Client: A phenylalanine sits beside an arginine on an alanine-rich helix of my target, ferrous ion uptake protein A from the Terrabacteria group. My nanobody is modelled against that helix and the neighbouring strands.

Target: MTLDQTKPGQTFLIRSIDDPAARLAAIRFGIAEGSRASCQTVLPGGPVVVRKGKQEMALGRSLAHRITVELVEG

Starting nanobody: QVQLQESGGGLVQPGGSLRLSCAASGFTFSDSNLSWVRQAPGEGREWVSFIESNPGKPYYADSVKGRFTIARDNVKNTLYLLMDSLKSDDTAVYYCAKAEEEYEIFYISYWGQGTQVTVSS

This is the structural model for those sequences.
């Protein structure tokens, strides 16, 4: 499934980030392929807010659609 | 220096309305992405609304859609959150937040001090 399909409170494993520039930029926020994170807030039509540890970031919806995730238990 | 100062919080009954204001200074307000973020006791933060600098389109979390309105006034350098039909679940500290963007990744660079909204009978 893609990141834009997640709901608040779901935890997931990042399988792929299909955007080379965003993949590199996301490393600064602790987000890489293989990382575990959670969906914090969904803004319909807009960005998806993700939490990793103490950091929160909102990923634009187009980018979120290019990120493949796998839902996991906590 | 960047400053974000919220006001307009208070105690209100269910079904009531409030308008929050966020006075901003120290940066080019019209070029900034902005958000209202709330945090209830014992809960995580929720980005209740987000507004981009260009084209200025607003976005809302499902929990507040249809009840809350975000508005920016680039003349007064002020961000507003108009809250109608308030519910007890809306009780939280509300923060004005300035967001930065890098490759469709938005992150908060500055937070206000917050204003308390309490909805109880």
């Amino acid at each position: 499934m893609t990141l834009d399909q997640t709901k608040p409170g779901q935890t997931f494993l990042i399988r792929s980030i299909d955007d080379p520039a965003a993949r590199l930029a996301a490393i600064r926020f602790g987000i890489a392929e293989g990382s575990r994170a959670s969906c914090q807030t969904v803004l319909p039509g807009g960005p998806v807010v993700v939490r990793k540890g103490k950091q929160e970031m909102a990923l634009g919806r187009s980018l979120a659609h290019r990120i493949t995730v796998e839902l996991v238990e906590g | 220096q960047v400053q974000l100062q919220e006001s307009g919080g208070g105690l209100v009954q269910p079904g009531g309305s409030l308008r929050l204001s966020c006075a901003a200074s120290g940066f080019t307000f019209s070029d900034s992405n902005l958000s209202w973020v709330r945090q209830a006791p014992g809960e995580g933060r929720e980005w209740v609304s987000f507004i981009e600098s260009n084209p200025g389109k607003p976005y809302y979390a499902d929990s507040v859609k249809g009840r809350f309105t975000i508005a920016r006034d680039n003349v007064k350098n002020t961000l507003y959150l108009l809250m109608d039909s308030l519910k007890s679940d809306d009780t939280a500290v509300y923060y004005c937040a300035k967001a930065e963007e890098e490759y469709e990744i938005f992150y908060i660079s500055y937070w206000g001090q917050g204003t308390q909204v309490t909805v109880s009978s």

Consultant: All the structures and binding outcomes here are computed, not measured. Numbering runs sequentially along each chain, without an antibody scheme.

Client: The first candidate has F50V, Y59Q, I105H and F106I. In CDR2, Phe50 touches target Leu43 and Pro47, and Tyr59 covers target Gly45 and Gly46. In CDR3, Ile105 nestles among target Ala25, Ala26, Met57 and Leu59, while Phe106 pairs backbones with target Ala58. How would these mutations change the interaction?

Consultant: They would weaken predicted binding greatly, leaving no reliable pose. Polar histidine may suit that hydrophobic patch poorly, though any of the four could contribute.

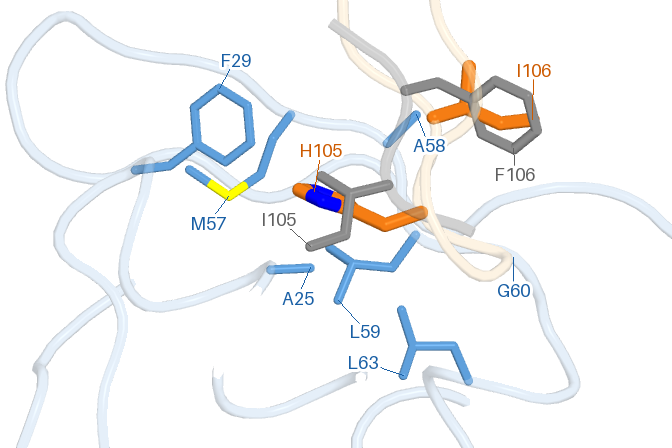
I105H and F106I near target Ala25, Met57, Ala58 and Leu59, with old side chains gray, new ones orange and target residues blue. Each close-up shows one of several predicted models, with close polar atoms joined by dashes; the text goes by what most predictions agree on, which may be fewer bonds.

Client: Take Y103L, E104F and Y107K in CDR3. Tyr103 touches target Ala21, and Tyr107 target Phe29. Glu104 hydrogen-bonds to the target backbone at Gly60 and Leu63 and forms a salt bridge with target Arg66. Is it correct that this candidate outperforms the working design?

Consultant: No, it is predicted to underperform badly. Its placement is uncertain, so lost polar and aromatic contacts are only a possible cause.

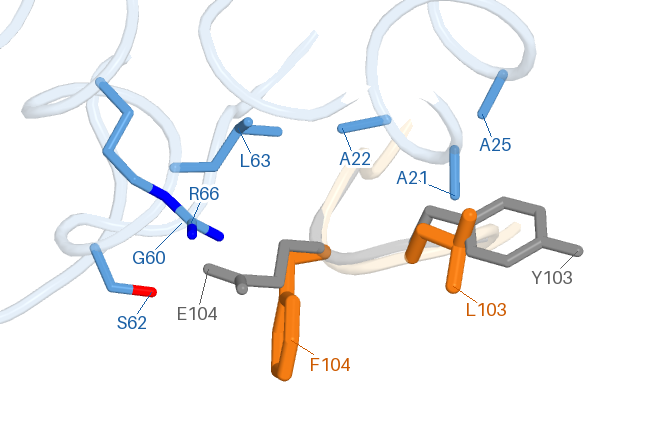
E104F and Y103L with target Ala21, Gly60, Leu63 and Arg66.

Client: Any binding benefit from F50I, Y59T, F106M and Y107I? These replace rings touching the target's Leu43 to Pro47 stretch, Ala58 and Phe29.

Consultant: None. They are a large predicted liability, with no dependable pose. Removing four aromatics may sacrifice too much contact surface.

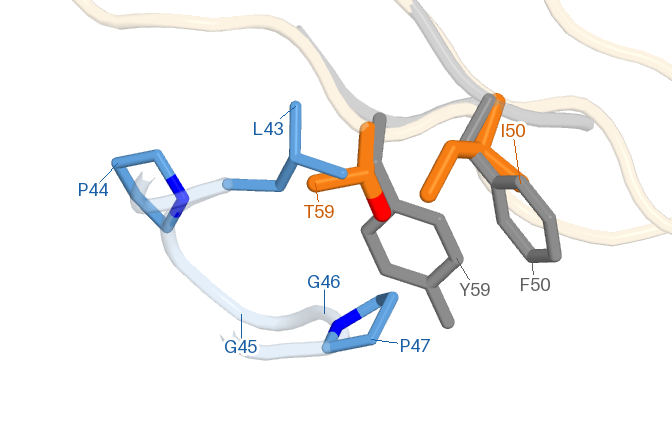
Y59T and F50I, laid onto the earlier design's pose, beside target Leu43 through Pro47.

Client: How would Y59S, E102D, F106Y and Y107F change things? CDR3's Glu102 touches target Ala25 and pairs with target Arg28; the others meet the target's glycine pair, Ala58 and Phe29.

Consultant: They would weaken predicted binding. The Arg28 salt bridge and the Ala58 and Phe29 contacts survive, but binder Ser59 touches target Leu43 instead of the glycines. Glycines expose backbone that a flat ring covers well, so that loss may matter.

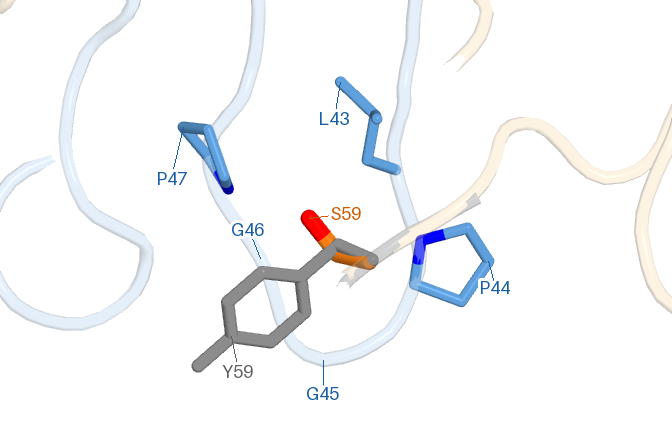
Y59S beside target Leu43, Gly45 and Gly46.

Client: Does a candidate with Y59I, Y103L and I105V outperform the working design? The original residues meet the target's glycine pair, Ala21 and hydrophobic patch, respectively.

Consultant: No, it is predicted to fall far short. Valine may underfill the patch, but there is no trustworthy pose to check.

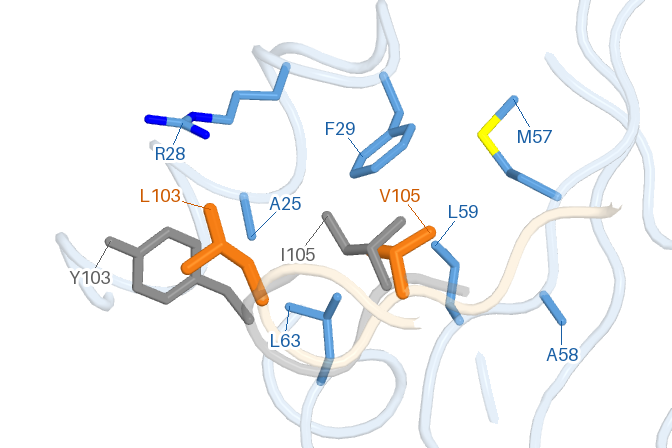
I105V and Y103L with target Ala25, Phe29, Met57 and Leu59.

Client: Any benefit from Y59L, E104L and I105Y? That alters the ring over the glycines, the partner of target Arg66 and the isoleucine in the patch.

Consultant: None; the predicted penalty is large, and no convincing pose emerges. Tyrosine could be too bulky for the isoleucine's place.

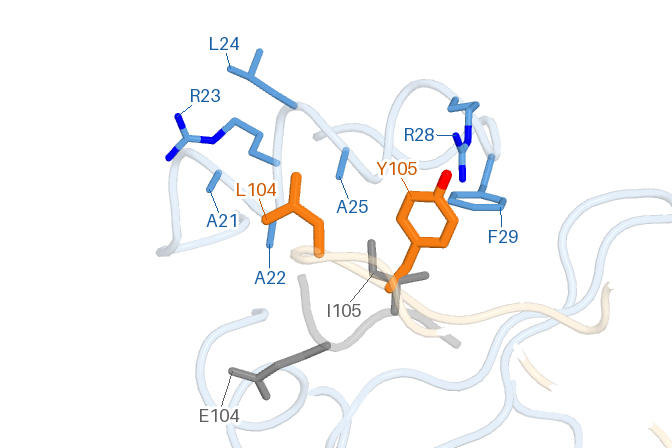
I105Y and E104L, laid onto the earlier design's pose, with target Ala21, Ala25, Arg28 and Phe29.

Client: How would E102W, E104M and Y107M affect the interaction? The glutamates pair with target Arg28 and Arg66, and the tyrosine rests against target Phe29.

Consultant: They are expected to weaken it. Trp102 lies against target Arg28 and Phe29, Met104 keeps the backbone bond to target Gly60, and Met107 touches target Phe29 and Gln55. Both salt bridges vanish and binder Ile105 loses target Leu59, which the new contacts apparently cannot offset.

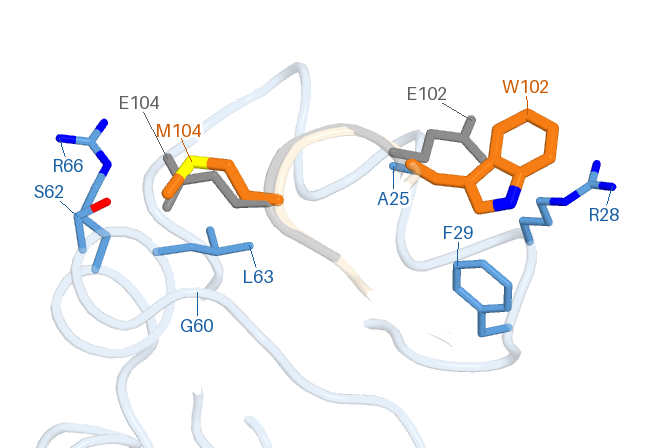
E104M and E102W with target Arg28, Phe29, Gly60 and Arg66.

Client: Consider S53A, Y103E and Y107W. CDR2's Ser53 has no stable target contact; the tyrosines touch target Ala21 and Phe29. Is it correct that this candidate outperforms the working design?

Consultant: Correct, it is predicted to, and it becomes the working design. Glu103 lies along target Ala21, Ala22 and Ala25, while Trp107 spans target Arg28 and Phe29. A broad indole suits both arginine and aromatic neighbours, a plausible gain, although no mutation is isolated.

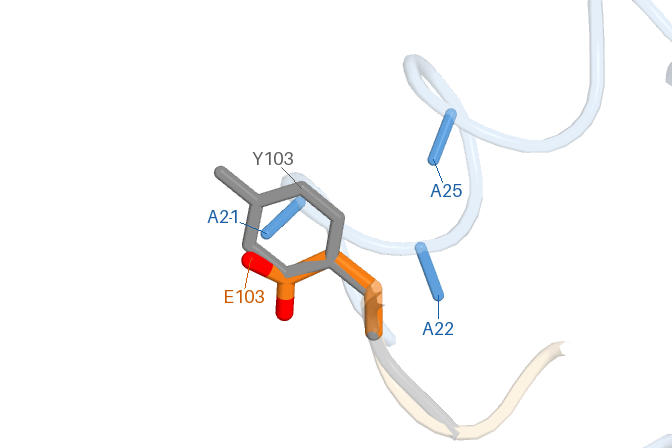
Y103E beside target Ala21, Ala22 and Ala25.

Client: Any benefit from L34F in CDR1, P58A in CDR2 and E100D in CDR3? None of those positions consistently touches the target.

Consultant: Yes, a predicted benefit, and all three carry forward. The new residues make no lasting target contact either, so contacts don't explain it.

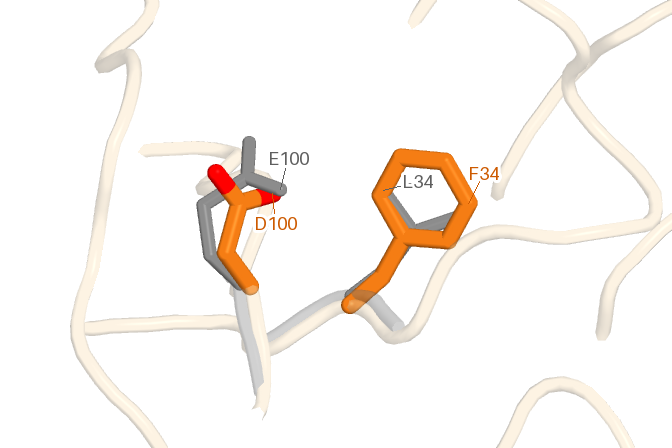
L34F and E100D, with no target residue close enough to draw.

Client: How would N33Y in CDR1, with A99L, E104G and I108V in CDR3, change the interaction? Only Glu104 engages the target, at Gly60, Leu63 and Arg66.

Consultant: They would strengthen predicted binding, and all four join the working design. Gly104 keeps only the backbone bond to target Gly60, so the Arg66 salt bridge appears dispensable here. Glycine may ease the loop's turn, or the other mutations may help indirectly.

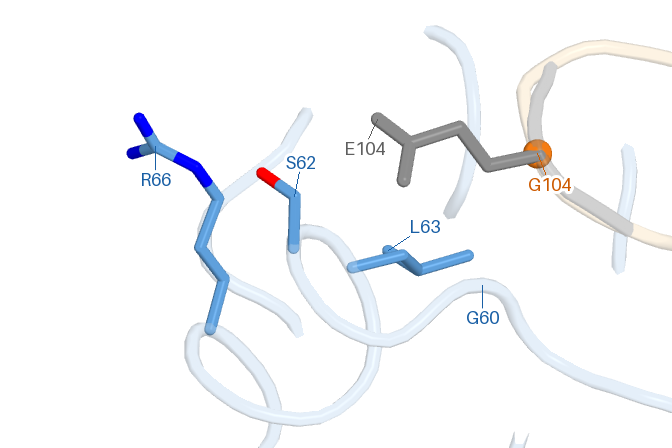
E104G with target Gly60, Ser62, Leu63 and Arg66.

Client: Do K57A, E103Y and F106Y outperform that design? CDR2's Lys57 has no regular target partner, Glu103 lines the target's helix alanines, and Phe106 meets target Ala58.

Consultant: No, predicted performance is on par, so they aren't kept. Tyr103 touches target Ala21 and Ala22, and Tyr106 preserves the backbone pairing. This suggests glutamate isn't essential at binder position 103.

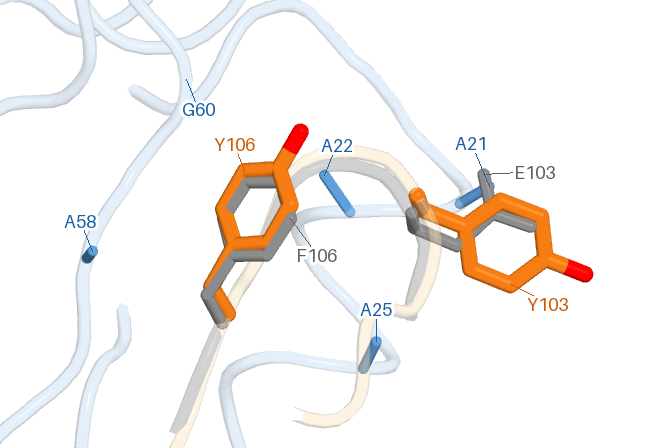
E103Y and F106Y with target Ala21, Ala22, Ala25 and Ala58.

Client: Any benefit from F50R, G104N and F106M? Those residues currently meet target Pro47, Gly60 and Ala58, respectively.

Consultant: None. They are a major predicted liability. Arg50 hydrogen-bonds to the backbone of target Pro44, Asn104 bonds to target Ser62, and Met106 retains target Ala58. However, the nanobody's framework residues Arg45 and Trp47 lose backbone hydrogen bonds to target Gln40 and Thr41, suggesting that the new contacts come at the framework's expense.

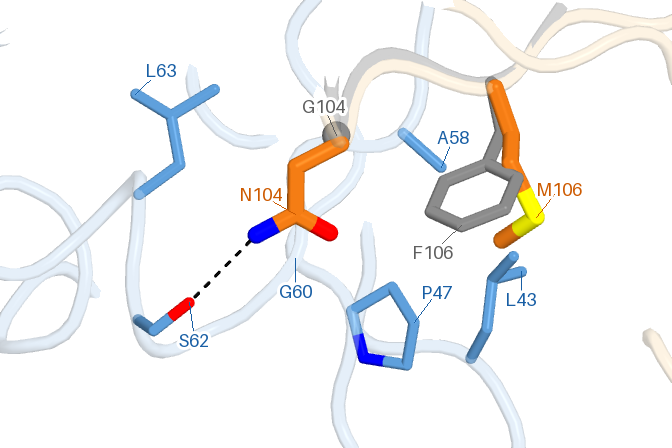
G104N and F106M with target Pro47, Ala58, Gly60 and Ser62.

Client: How would Y59W, E103V, G104N and I105T change the interaction? The present residues meet the target's glycine pair, helix alanines, Gly60 and hydrophobic patch, now including Phe29.

Consultant: They would weaken it sharply in the predictions. Trp59, Val103 and Asn104 all keep contact, but Thr105 only grazes the patch, and binder Arg45 loses its salt bridge to target Glu56. Smaller, polar threonine probably fills that greasy space poorly.

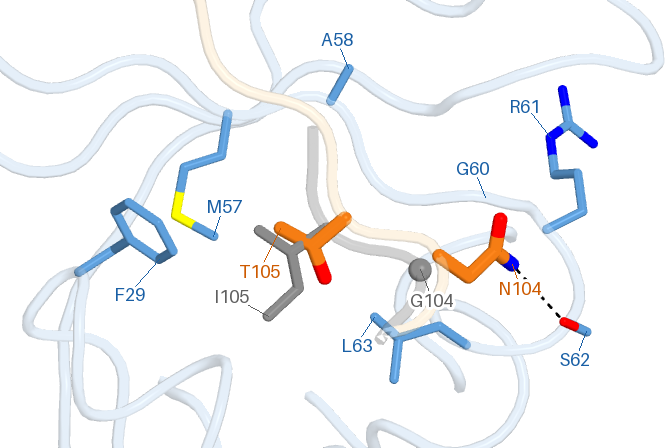
I105T and G104N with target Phe29, Met57, Gly60 and Ser62.

Client: Is it correct that F50I, E102R, G104E and I105P beat the working design? The current partners on the target include Pro47, Arg28, Gly60 and the patch.

Consultant: No, the candidate is predicted to do far worse. Ile50 and Pro105 still reach their sites and Glu104 touches target Leu63, but Arg102 and Glu103 lose hold of the target helix. Repulsion from target Arg28 is plausible, and proline may distort the loop.

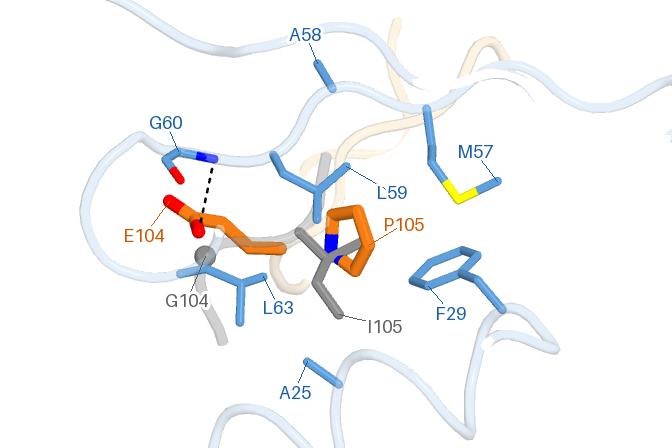
I105P and G104E with target Ala25, Met57, Leu59 and Gly60.

Client: Any benefit from S30R in CDR1, plus P55D and K57G in CDR2? None has a persistent target contact.

Consultant: No predicted benefit, no harm. The replacements also lack steady contacts, which may explain the tolerance. The working design stays.

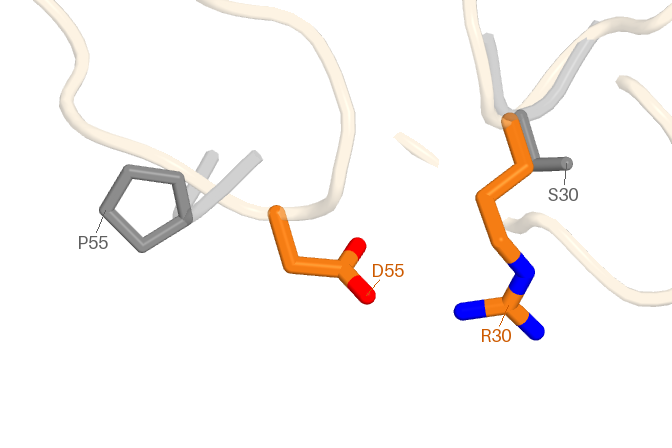
S30R and P55D, with no target residue near enough to show.

Client: How would F50W, E103Y and W107I change the interaction? The existing residues touch the target's Pro47, its helix alanines, and its Arg28 and Phe29.

Consultant: They would weaken modelled binding. Trp50 adds target Leu43 and Ala58, Tyr103 keeps target Ala21 and Ala22, and Ile107 trades target Arg28 for Met57. Since E103Y also appears in a neutral candidate, the lost indole or the extra bulk at position 50 seems likelier to blame.

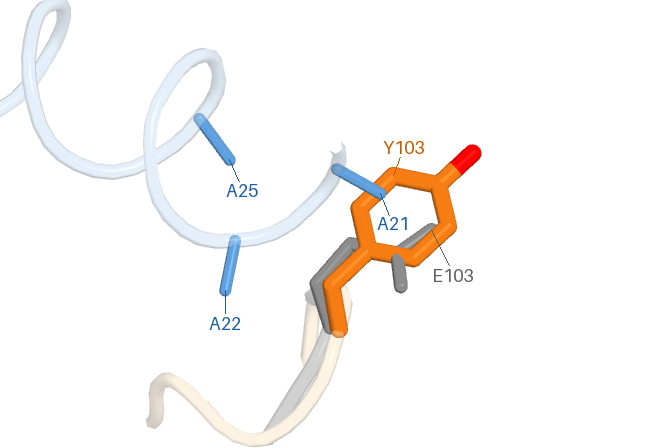
E103Y beside target Ala21, Ala22 and Ala25.

Client: Do F50P, Y59D and G104A outperform the working design? They replace the partners of target Pro47, the glycine pair and Gly60.

Consultant: No, they are predicted to underperform by a wide margin. Pro50 touches target Leu43, Asp59 hydrogen-bonds to the glycines' backbone, and Ala104 reaches target Leu63. Binder Arg45 and Trp47 again lose contacts, perhaps because proline disturbs the nearby nanobody strand.

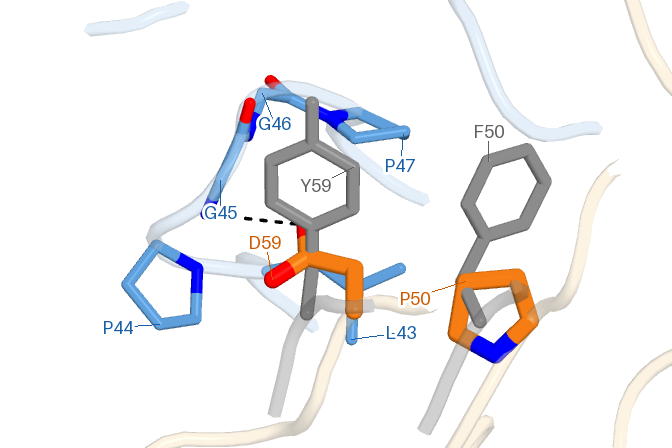
Y59D and F50P beside target Leu43 through Pro47.

Client: Which design comes out best overall?

Consultant: The one carrying N33Y, L34F, S53A, P58A, A99L, E100D, Y103E, E104G, Y107W and I108V. It is predicted to bind far better than the start, with a confidently modelled interface.

Final nanobody: QVQLQESGGGLVQPGGSLRLSCAASGFTFSDSYFSWVRQAPGEGREWVSFIEANPGKAYYADSVKGRFTIARDNVKNTLYLLMDSLKSDDTAVYYCAKLDEEEGIFWVSYWGQGTQVTVSS

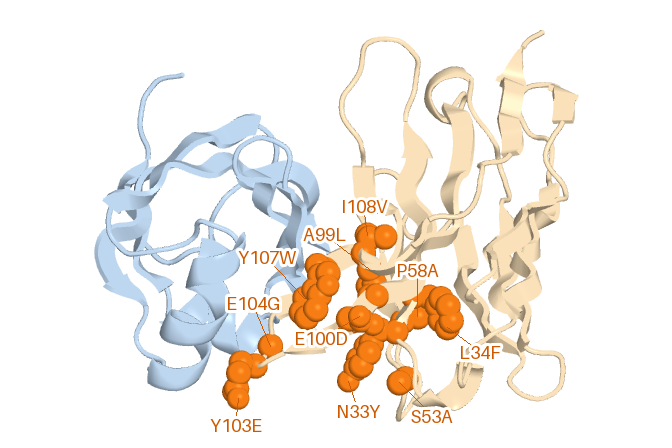
The final complex, with the target pale blue, the binder pale orange and side chains that differ from the start as orange spheres.

Client: So what does this target want from a binder?

Consultant: Mutations come in groups here, so individual preferences are inferences. In CDR3, the predictions favor Ile105 filling the patch of target Ala25, Ala26, Phe29, Met57 and Leu59. On either side, Gly104 and an aromatic residue at 106 pair backbones with target Gly60 and Ala58. Glu102 complements target Arg28, Trp107 covers target Arg28 and Phe29, and position 103 accepts glutamate or tyrosine.

Elsewhere they favor Phe50 against target Pro47 and Tyr59 across the target's glycine pair, with framework Arg45 and Trp47 holding target Gln40, Thr41 and Glu56. Positions without direct contacts can help too.

Every candidate replacing binder Phe50, Tyr59, Glu102 or Ile105 fares worse. The predictions therefore argue against changing those rings, putting positive charge beside target Arg28, altering the isoleucine's size or polarity, or gaining hydrogen bonds at the cost of framework contacts.